Designing a minibinder against an ascorbate-specific phosphotransferase enzyme IIB component

The starting design is an 83-residue minibinder that lays a sheet of strands against its target, the ascorbate-specific phosphotransferase enzyme IIB component from Bacillota. All structures and outcomes here come from computation, not measurement.

Target sequence: MANKRLTVLTVCGAGVGSSLMVKMNAEDILSKLGIKAKIINSDVTSAKGNTADILVTTMDIYKLIKDINVKQVVILDNPVSAKELEEKLIPAYEKALC

Starting design: SEVYYFDLRREFSNGLEYVVLNFRRFGDMYLAELEMRDGRRVYPVAIVIRGDRVLVEDPGVPPRFERVIEEAVRDVLEVIRSQ

Backbone model:
Amino acid sequence: MANKRLTVLTVCGAGVGSSLMVKMNAEDILSKLGIKAKIINSDVTSAKGNTADILVTTMDIYKLIKDINVKQVVILDNPVSAKELEEKLIPAYEKALC
Amino acid sequence: SEVYYFDLRREFSNGLEYVVLNFRRFGDMYLAELEMRDGRRVYPVAIVIRGDRVLVEDPGVPPRFERVIEEAVRDVLEVIRSQ
């Protein structure tokens, strides 16, 4: 049986720096749970060029890309908070697997 | 977050250079936002570091900057480790 590997797209700023920080946190969170996911960071202009199951973003960025085709959306109030990301990403990941 | 350094840069003998524009700390994670430069053209790069892990995002940066980016990462790590 092939394992399903989901793709998480992080877009948490106009440039790539903020979403790269979110990517590092997401890698740490999912790795601790033994979850192998593909995590892609992007700027807002490139976001829709990516195929992803889960979008991790902020509300101001989401308003710019809300027609993006993903299974689950995680909206962060504080993109650098690993605690907030863990609380929101894990349930979204579980839902996306269904 | 803390703003850490504004004036970390290096120019190489081949005329290529990097300039760190923004260097911030968020707990145990560091973000450096840089420009790769070759006189007229500027290419943005971001480096995120936590402990020994380093992520680099260099969208559209020409291959000739590969060594410049490597040196920038090394210089940023050295600054972090000197703290």
């Amino acid at each position: 049986m092939a394992n399903k590997r989901l793709t998480v797209l992080t877009v948490c700023g106009a440039g790539v720096g903020s979403s790269l920080m979110v990517k590092m946190n997401a890698e740490d969170i999912l790795s601790k749970l033994g979850i192998k996911a593909k995590i892609i960071n992007s700027d807002v202009t490139s976001a829709k060029g990516n195929t992803a199951d889960i979008l991790v973003t902020t509300m101001d960025i989401y308003k710019l890309i809300k027609d993006i085709n993903v299974k689950q959306v995680v909206i962060l109030d504080n993109p650098v908070s690993a605690k907030e990301l863990e609380e929101k990403l894990i349930p979204a990941y579980e839902k996306a697997l269904c | 977050s803390e703003v850490y350094y504004f004036d970390l840069r290096r120019e190489f003998s081949n005329g290529l250079e990097y300039v760190v524009l923004n260097f911030r700390r968020f707990g145990d994670m560091y973000l450096a936002e840089l420009e790769m430069r070759d006189g007229r053209r500027v290419y943005p790069v971001a480096i995120v570091i936590r402990g020994d892990r380093v992520l680099v995002e260099d969208p559209g940066v020409p291959p000739r900057f590969e060594r410049v980016i490597e040196e920038a990462v090394r210089d940023v790590l050295e600054v972090i480790r000197s703290q």

Binder residues Phe26, Met29, Leu31, Val48 and Leu55 cover a greasy patch around target Leu20, Met21 and Met24, on a helix. Binder Arg50 and Arg53 meet that helix's acidic residues, and binder Glu57 reaches target Val16 in a loop. Every substitution below is made in the binder's parent sequence, meaning the best design so far.

1. Binder Phe26 rests on target Met21 and Val80, while Arg53 lies against target Met24 and forms salt bridges with Glu27 and Asp28. Do valine in place of Phe26 and alanine in place of Arg53 compromise recognition?

Result: Yes, predicted recognition is badly compromised, and no reliable pose emerges. Losing the ring, the charge or both could be responsible.

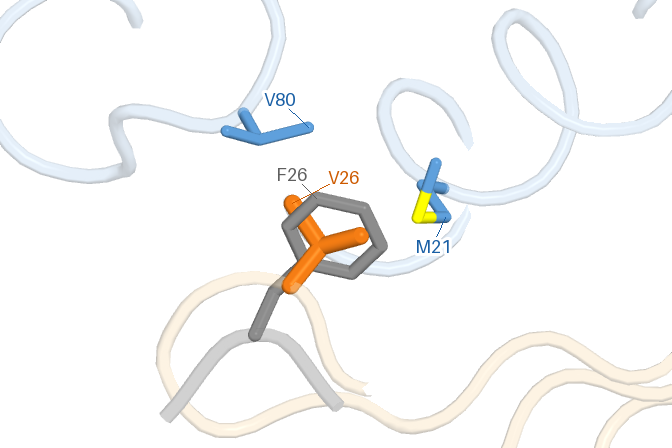
Valine replacing Phe26 beside target Met21 and Val80, with the old side chain gray, the new one orange and target residues blue. Here and below, any dashes link polar atoms that lie close in one sampled model; the description keeps to bonds found in a majority of the models.

2. Alanine goes in place of Phe26, the partner of target Met21 and Val80, and phenylalanine in place of Glu33, which grazes target Gly17. Is this beneficial, detrimental or neutral?

Result: Strongly detrimental in prediction, with no dependable placement. Both designs lacking the ring at 26 fare poorly, suggesting it matters, although neither isolates it.

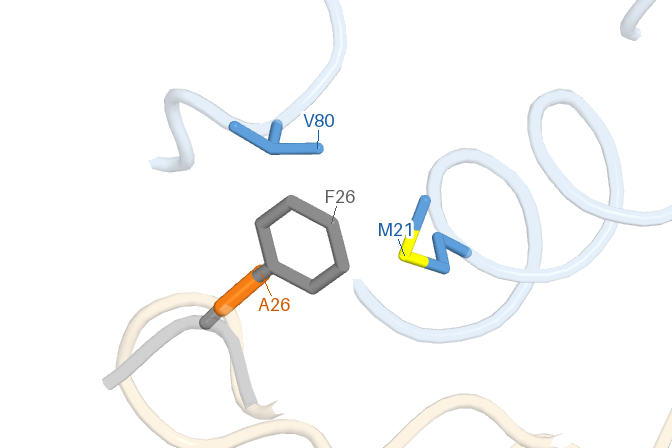
Alanine replacing Phe26, overlaid on the parent pose near target Met21 and Val80.

3. Binder Met29 nestles against target Met21 and Met24. With tryptophan in its place, does binding drop?

Result: Yes, predicted binding drops sharply, and the complex becomes uncertain. A large, rigid ring probably cannot fit where flexible methionine does.

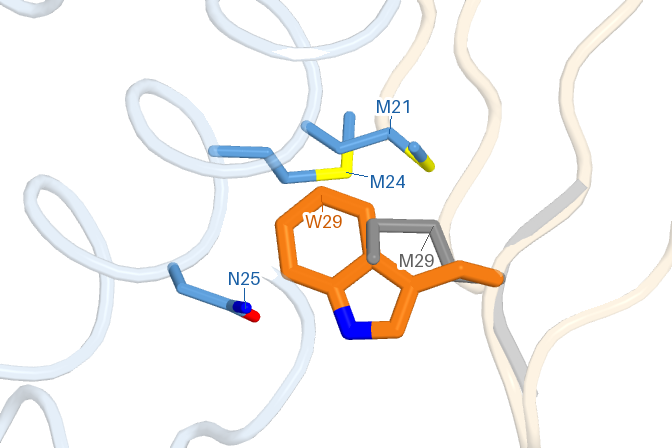
Tryptophan replacing Met29, overlaid on the parent pose near target Met21, Met24 and Asn25.

4. Alanine goes in place of Val48, which touches target Leu20, Met21 and Met24, and arginine in place of Asp58, a loop residue with no lasting target contact. Gain, loss or wash?

Result: A predicted wash, so the parent sequence stays. Ala48 gives up target Met21 but keeps Leu20 and Met24, which may suffice. Arg58 finds no steady partner.

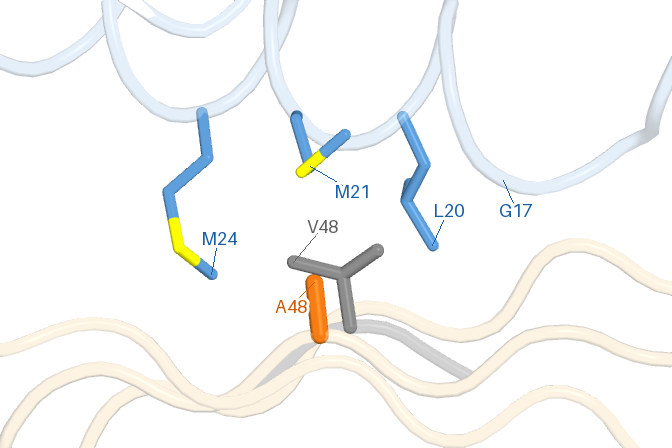
Alanine replacing Val48 near target Gly17, Leu20, Met21 and Met24.

5. This design has alanine in place of Met29, proline in place of Ala46, glycine in place of Val48 and glutamate in place of Arg50. Met29 and Val48 cover the target's methionines, Ala46 skims target Val16, Gly17 and Leu20, and Arg50 bonds with target Asn25 and Asp28. Would it bind weaker or stronger?

Result: Much weaker, by prediction, with no convincing pose. Lost packing, a disturbed strand and an acid facing target Asp28 are all plausible causes.

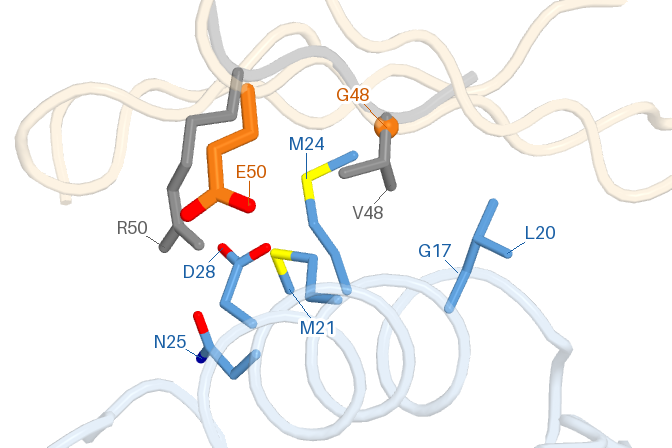
Glutamate replacing Arg50 and glycine replacing Val48, overlaid on the parent pose near target Leu20, Met21, Met24, Asn25 and Asp28.

6. Binder Pro59 sits in a loop without steady target contact. Is glutamine in its place likely to gain or lose affinity?

Result: It is predicted to gain affinity, and this design becomes the parent sequence. Gln59 has no steady partner either, so contacts do not explain the gain.

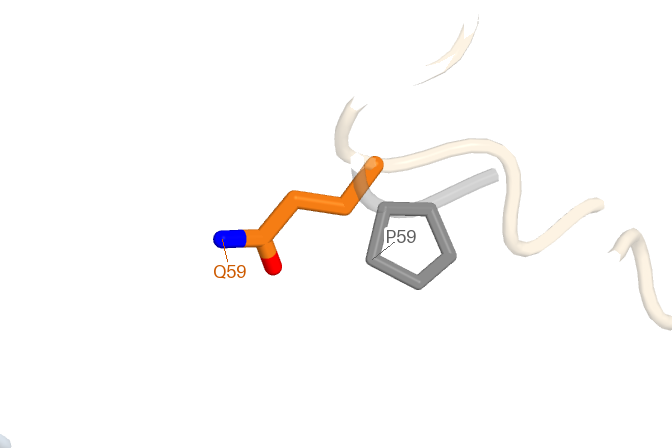
Glutamine replacing Pro59, with no target residue close enough to draw.

7. Binder Glu33 brushes target Gly17, and Ala46 brushes target Val16, Gly17 and Leu20. Do leucine in place of Glu33 and proline in place of Ala46 compromise recognition?

Result: Yes, predicted recognition suffers greatly. Both positions lose target Gly17, and binder Glu57 stops packing against target Val16. Proline may distort the strand, though the leucine could share responsibility.

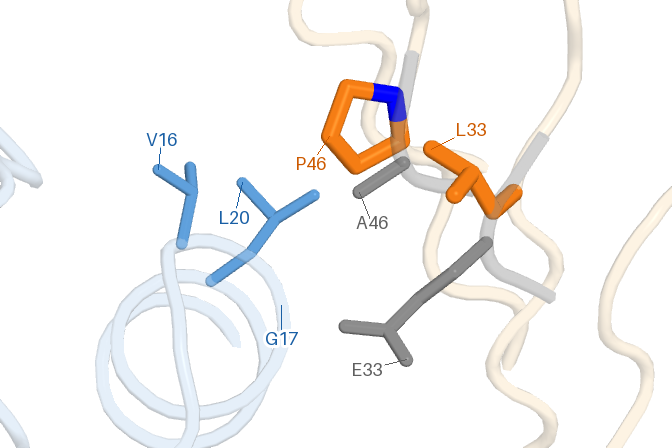
Proline replacing Ala46 and leucine replacing Glu33 near target Val16, Gly17 and Leu20.

8. Here valine goes in place of Phe6, asparagine in place of Leu31, lysine in place of Arg50 and aspartate in place of Glu57. Phe6 has no steady contact, Leu31 touches target Gly17 and Met21, Arg50 engages target Met24, Asn25 and Asp28, and Glu57 meets target Val16, Leu20 and Asn41. Beneficial, detrimental or neutral?

Result: Predicted to be beneficial, so all four carry forward. Lys50 keeps the hydrogen bond to target Asn25 and the salt bridge to Asp28, against which it now also packs. Asp57 retains its partners, including a hydrogen bond to target Asn41, while Asn31 keeps only Met21 and Val6 has none. The shorter side chains may fit more snugly, but none can be credited alone.

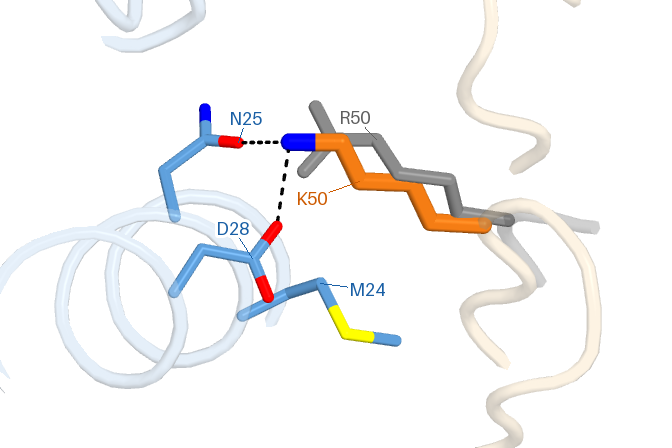
Lysine replacing Arg50 beside target Met24, Asn25 and Asp28.

9. Lysine goes in place of Glu33, tryptophan in place of Ile49, threonine in place of Val54 and asparagine in place of Asp57. The first three only graze target Gly17 or Met24, while Asp57 packs against target Val16 and Leu20 and hydrogen-bonds to Asn41. Does binding drop?

Result: Yes, predicted binding drops. Lys33 and Trp49 lack steady contacts, and Thr54 still grazes target Met24. Asn57 loses the hydrogen bond and only skims its partners, possibly contributing to the decline.

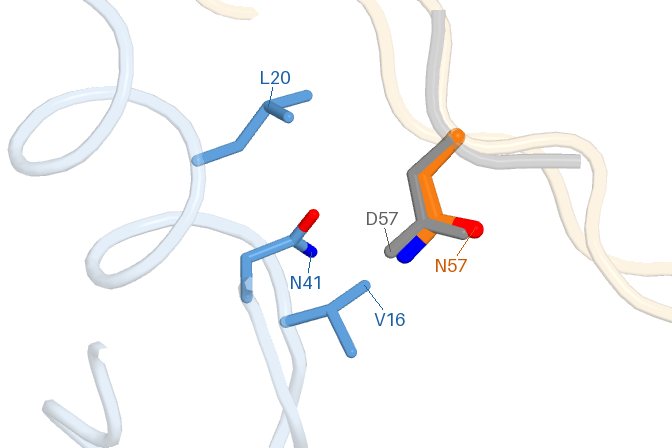
Asparagine replacing Asp57 near target Val16, Leu20 and Asn41.

10. Binder Val45 lies on a strand without lasting target contact. With alanine in its place, is it gain, loss or wash?

Result: A predicted loss. Ala45 grazes target Val16, whose backbone gains a hydrogen bond from binder Asn31, and binder Glu33 and Val48 add packing on the same loop. However, binder Met29, Leu55 and Asp57 stop packing against target Met24, Lys23 and Leu20, respectively. The binder seems to trade helix contact for loop contact.

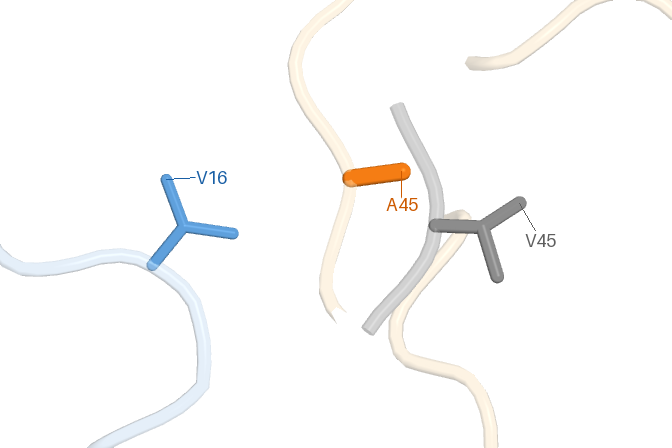
Alanine replacing Val45 near target Val16.

11. Tyrosine goes in place of Phe26, which covers target Met21 and Val80, and glutamate in place of Asp57, which meets target Val16, Leu20 and Asn41. Would this bind weaker or stronger?

Result: Far weaker, according to the prediction. Tyr26 keeps both partners, but Glu57 only skims target Gly17, Leu20 and Asn41. Binder Asn31 gains a bond to the target Val16 backbone, while Met29 and Leu55 lose target Met24 and Lys23. Earlier parent sequences carry Glu57, so the added hydroxyl is also a suspect.

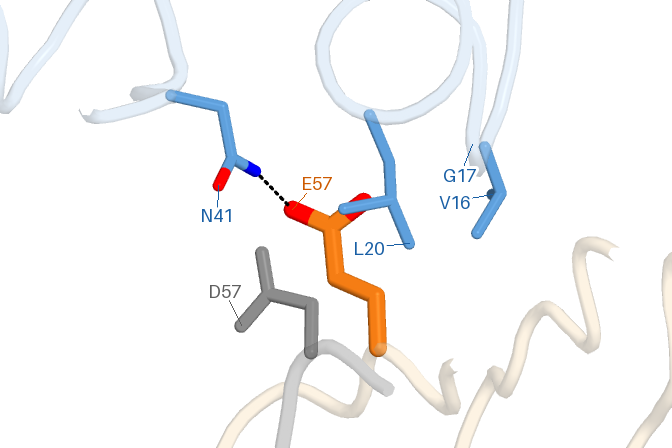
Glutamate replacing Asp57 near target Val16, Gly17, Leu20 and Asn41.

12. This design has leucine in place of Val48, lysine in place of Arg53, isoleucine in place of Val54 and glutamate in place of Gln59. Val48 sits on the target's greasy patch, Arg53 pairs with target Glu27 and Asp28, and Val54 and Gln59 brush target Met24 and Asn41, respectively. Is affinity likely to rise or fall?

Result: Predicted affinity falls steeply, leaving no trustworthy pose. Leucine may crowd the patch, or lysine may fail to span both acids.

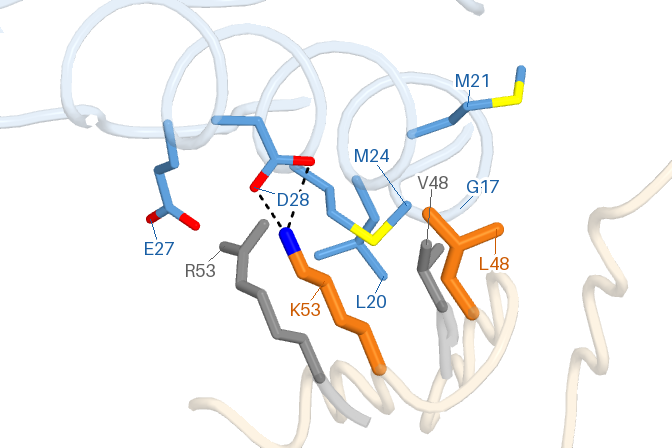
Leucine replacing Val48 and lysine replacing Arg53 near target Leu20, Met21, Met24, Glu27 and Asp28.

13. Phenylalanine goes in place of both Met29 and Lys50, leucine in place of Ile49 and glutamate in place of Asp57. Met29 touches target Met21, Met24 and Asn25, Lys50 bonds with target Asn25 and Asp28, Ile49 grazes target Met24, and Asp57 bonds with target Asn41. Is recognition compromised?

Result: Yes, severely in prediction, and placement is uncertain. Phe50 cannot form lysine's polar bonds, and Phe29 may be too bulky, but neither is isolated.

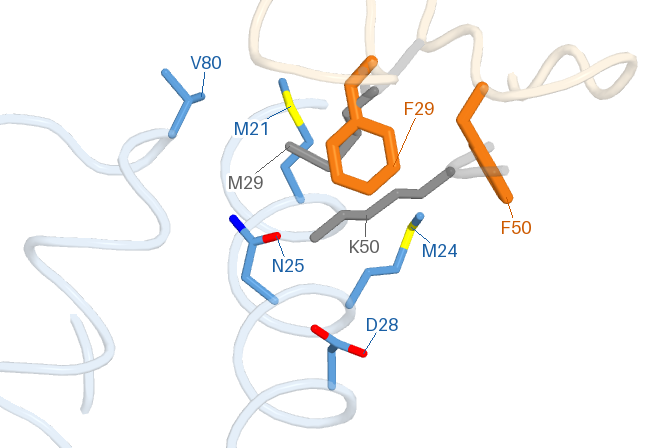
Phenylalanine replacing Met29 and Lys50 near target Met21, Met24, Asn25, Asp28 and Val80.

14. Alanine goes in place of Val45, which has no steady partner, and glutamate in place of Leu55, which lies against target Leu20, Lys23 and Met24. Beneficial, detrimental or neutral?

Result: Predicted to be beneficial, and both enter the parent sequence. Glu55 keeps target Leu20 and Met24 but approaches the like-charged Glu27. Ala45 grazes target Val16, and binder Asn31 bonds to its backbone. Binder Met29 loses target Met24, and Asp57 loses its packing on Leu20 and its bond to Asn41. Since Ala45 alone fares worse, Glu55 appears to make the difference in this pairing, though the contacts do not show why.

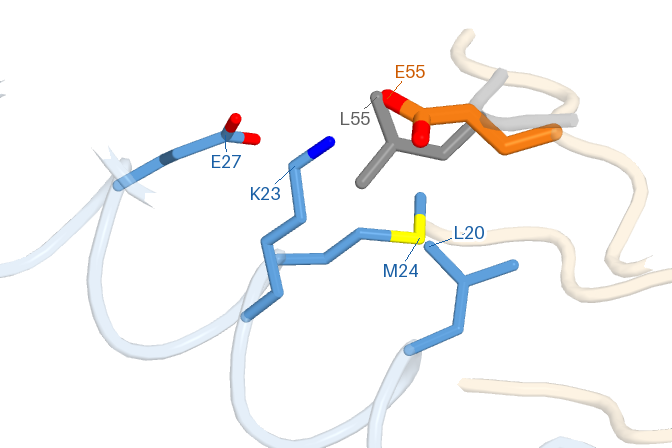
Glutamate replacing Leu55 near target Leu20, Lys23, Met24 and Glu27.

15. Binder Leu21 is a strand residue without steady target contact. With arginine in its place, does binding drop?

Result: No, predicted binding holds about steady, and the parent sequence stays. Arg21 also lacks a partner, which probably explains the tolerance.

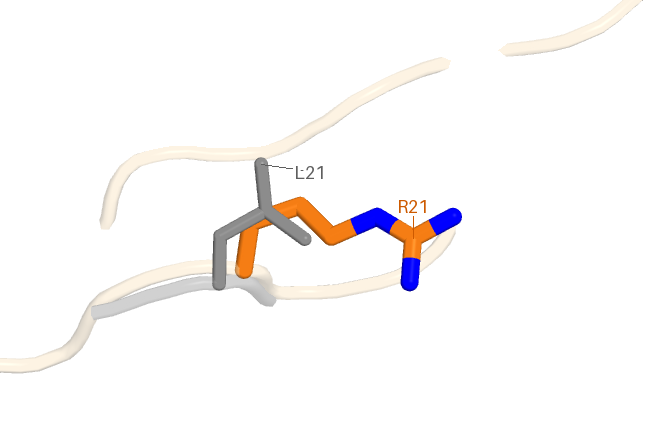
Arginine replacing binder Leu21, with no target residue close enough to draw.

16. Binder Lys50 lies against target Met24, hydrogen-bonds to Asn25 and forms a salt bridge with Asp28. With proline in its place, is it gain, loss or wash?

Result: A large predicted loss, with no reliable pose. Proline lacks lysine's charge and reach and suits strands poorly, so both bonding and backbone shape may suffer.

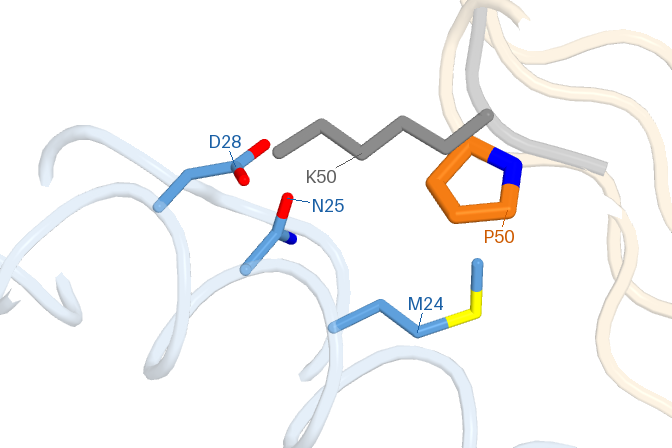
Proline replacing Lys50, overlaid on the parent pose near target Met24, Asn25 and Asp28.

17. Isoleucine goes in place of Met29, histidine in place of Ala46, methionine in place of Arg53 and glutamate in place of Asp57. Met29 touches target Met21 and Asn25, Ala46 touches target Val16, Arg53 pairs with target Glu27 and Asp28, and Asp57 skims target Gly17, Ser19, Leu20 and Asn41. Would this bind weaker or stronger?

Result: Much weaker, by prediction, and the pose is unresolved. Methionine cannot form salt bridges, and histidine may crowd the target loop, but the causes cannot be separated.

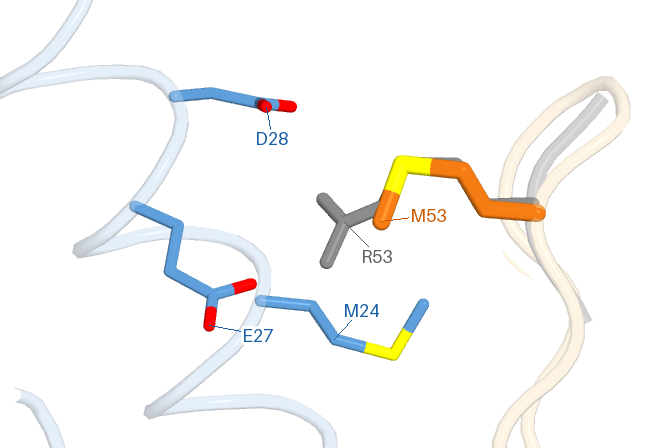
Methionine replacing Arg53, overlaid on the parent pose near target Met24, Glu27 and Asp28.

The best overall is design 14, carrying Val6, Asn31, Ala45, Lys50, Glu55, Asp57 and Gln59. It is predicted to be far better than the start, with a confidently modelled interface.

Final design: SEVYYVDLRREFSNGLEYVVLNFRRFGDMYNAELEMRDGRRVYPAAIVIKGDRVEVDDQGVPPRFERVIEEAVRDVLEVIRSQ

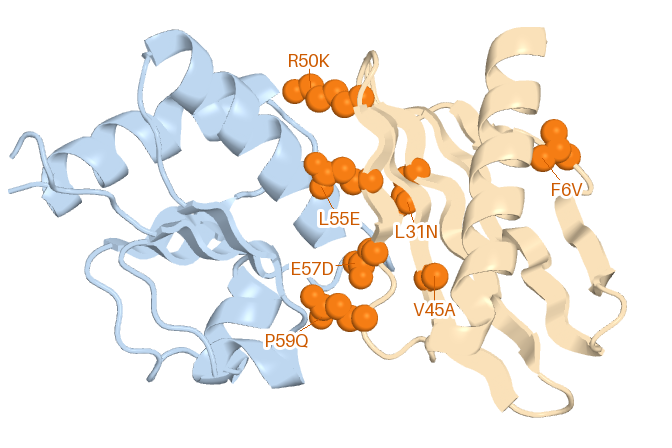
The final complex, with the target pale blue, the binder pale orange and side chains that differ from the start as orange spheres.

The predictions favor close-fitting nonpolar cover for target Leu20, Met21, Met24 and Val80: phenylalanine at binder position 26, methionine at 29 and a small residue such as valine at 48. They favor positive charge opposite target Glu27 and Asp28, from Arg53 and from lysine or arginine at 50, which also bonds with target Asn25. At the target loop, binder Asn31 bonds to the Val16 backbone, while Glu33 and Ala46 pack against that residue. Glutamate suits position 55 alongside Ala45, despite the nearby like charge.

The clearest things to avoid, by prediction, are tryptophan at 29 and proline at 50. Replacing Phe26, Ala46 or Arg53 also looks risky, although that evidence comes only from combined substitutions.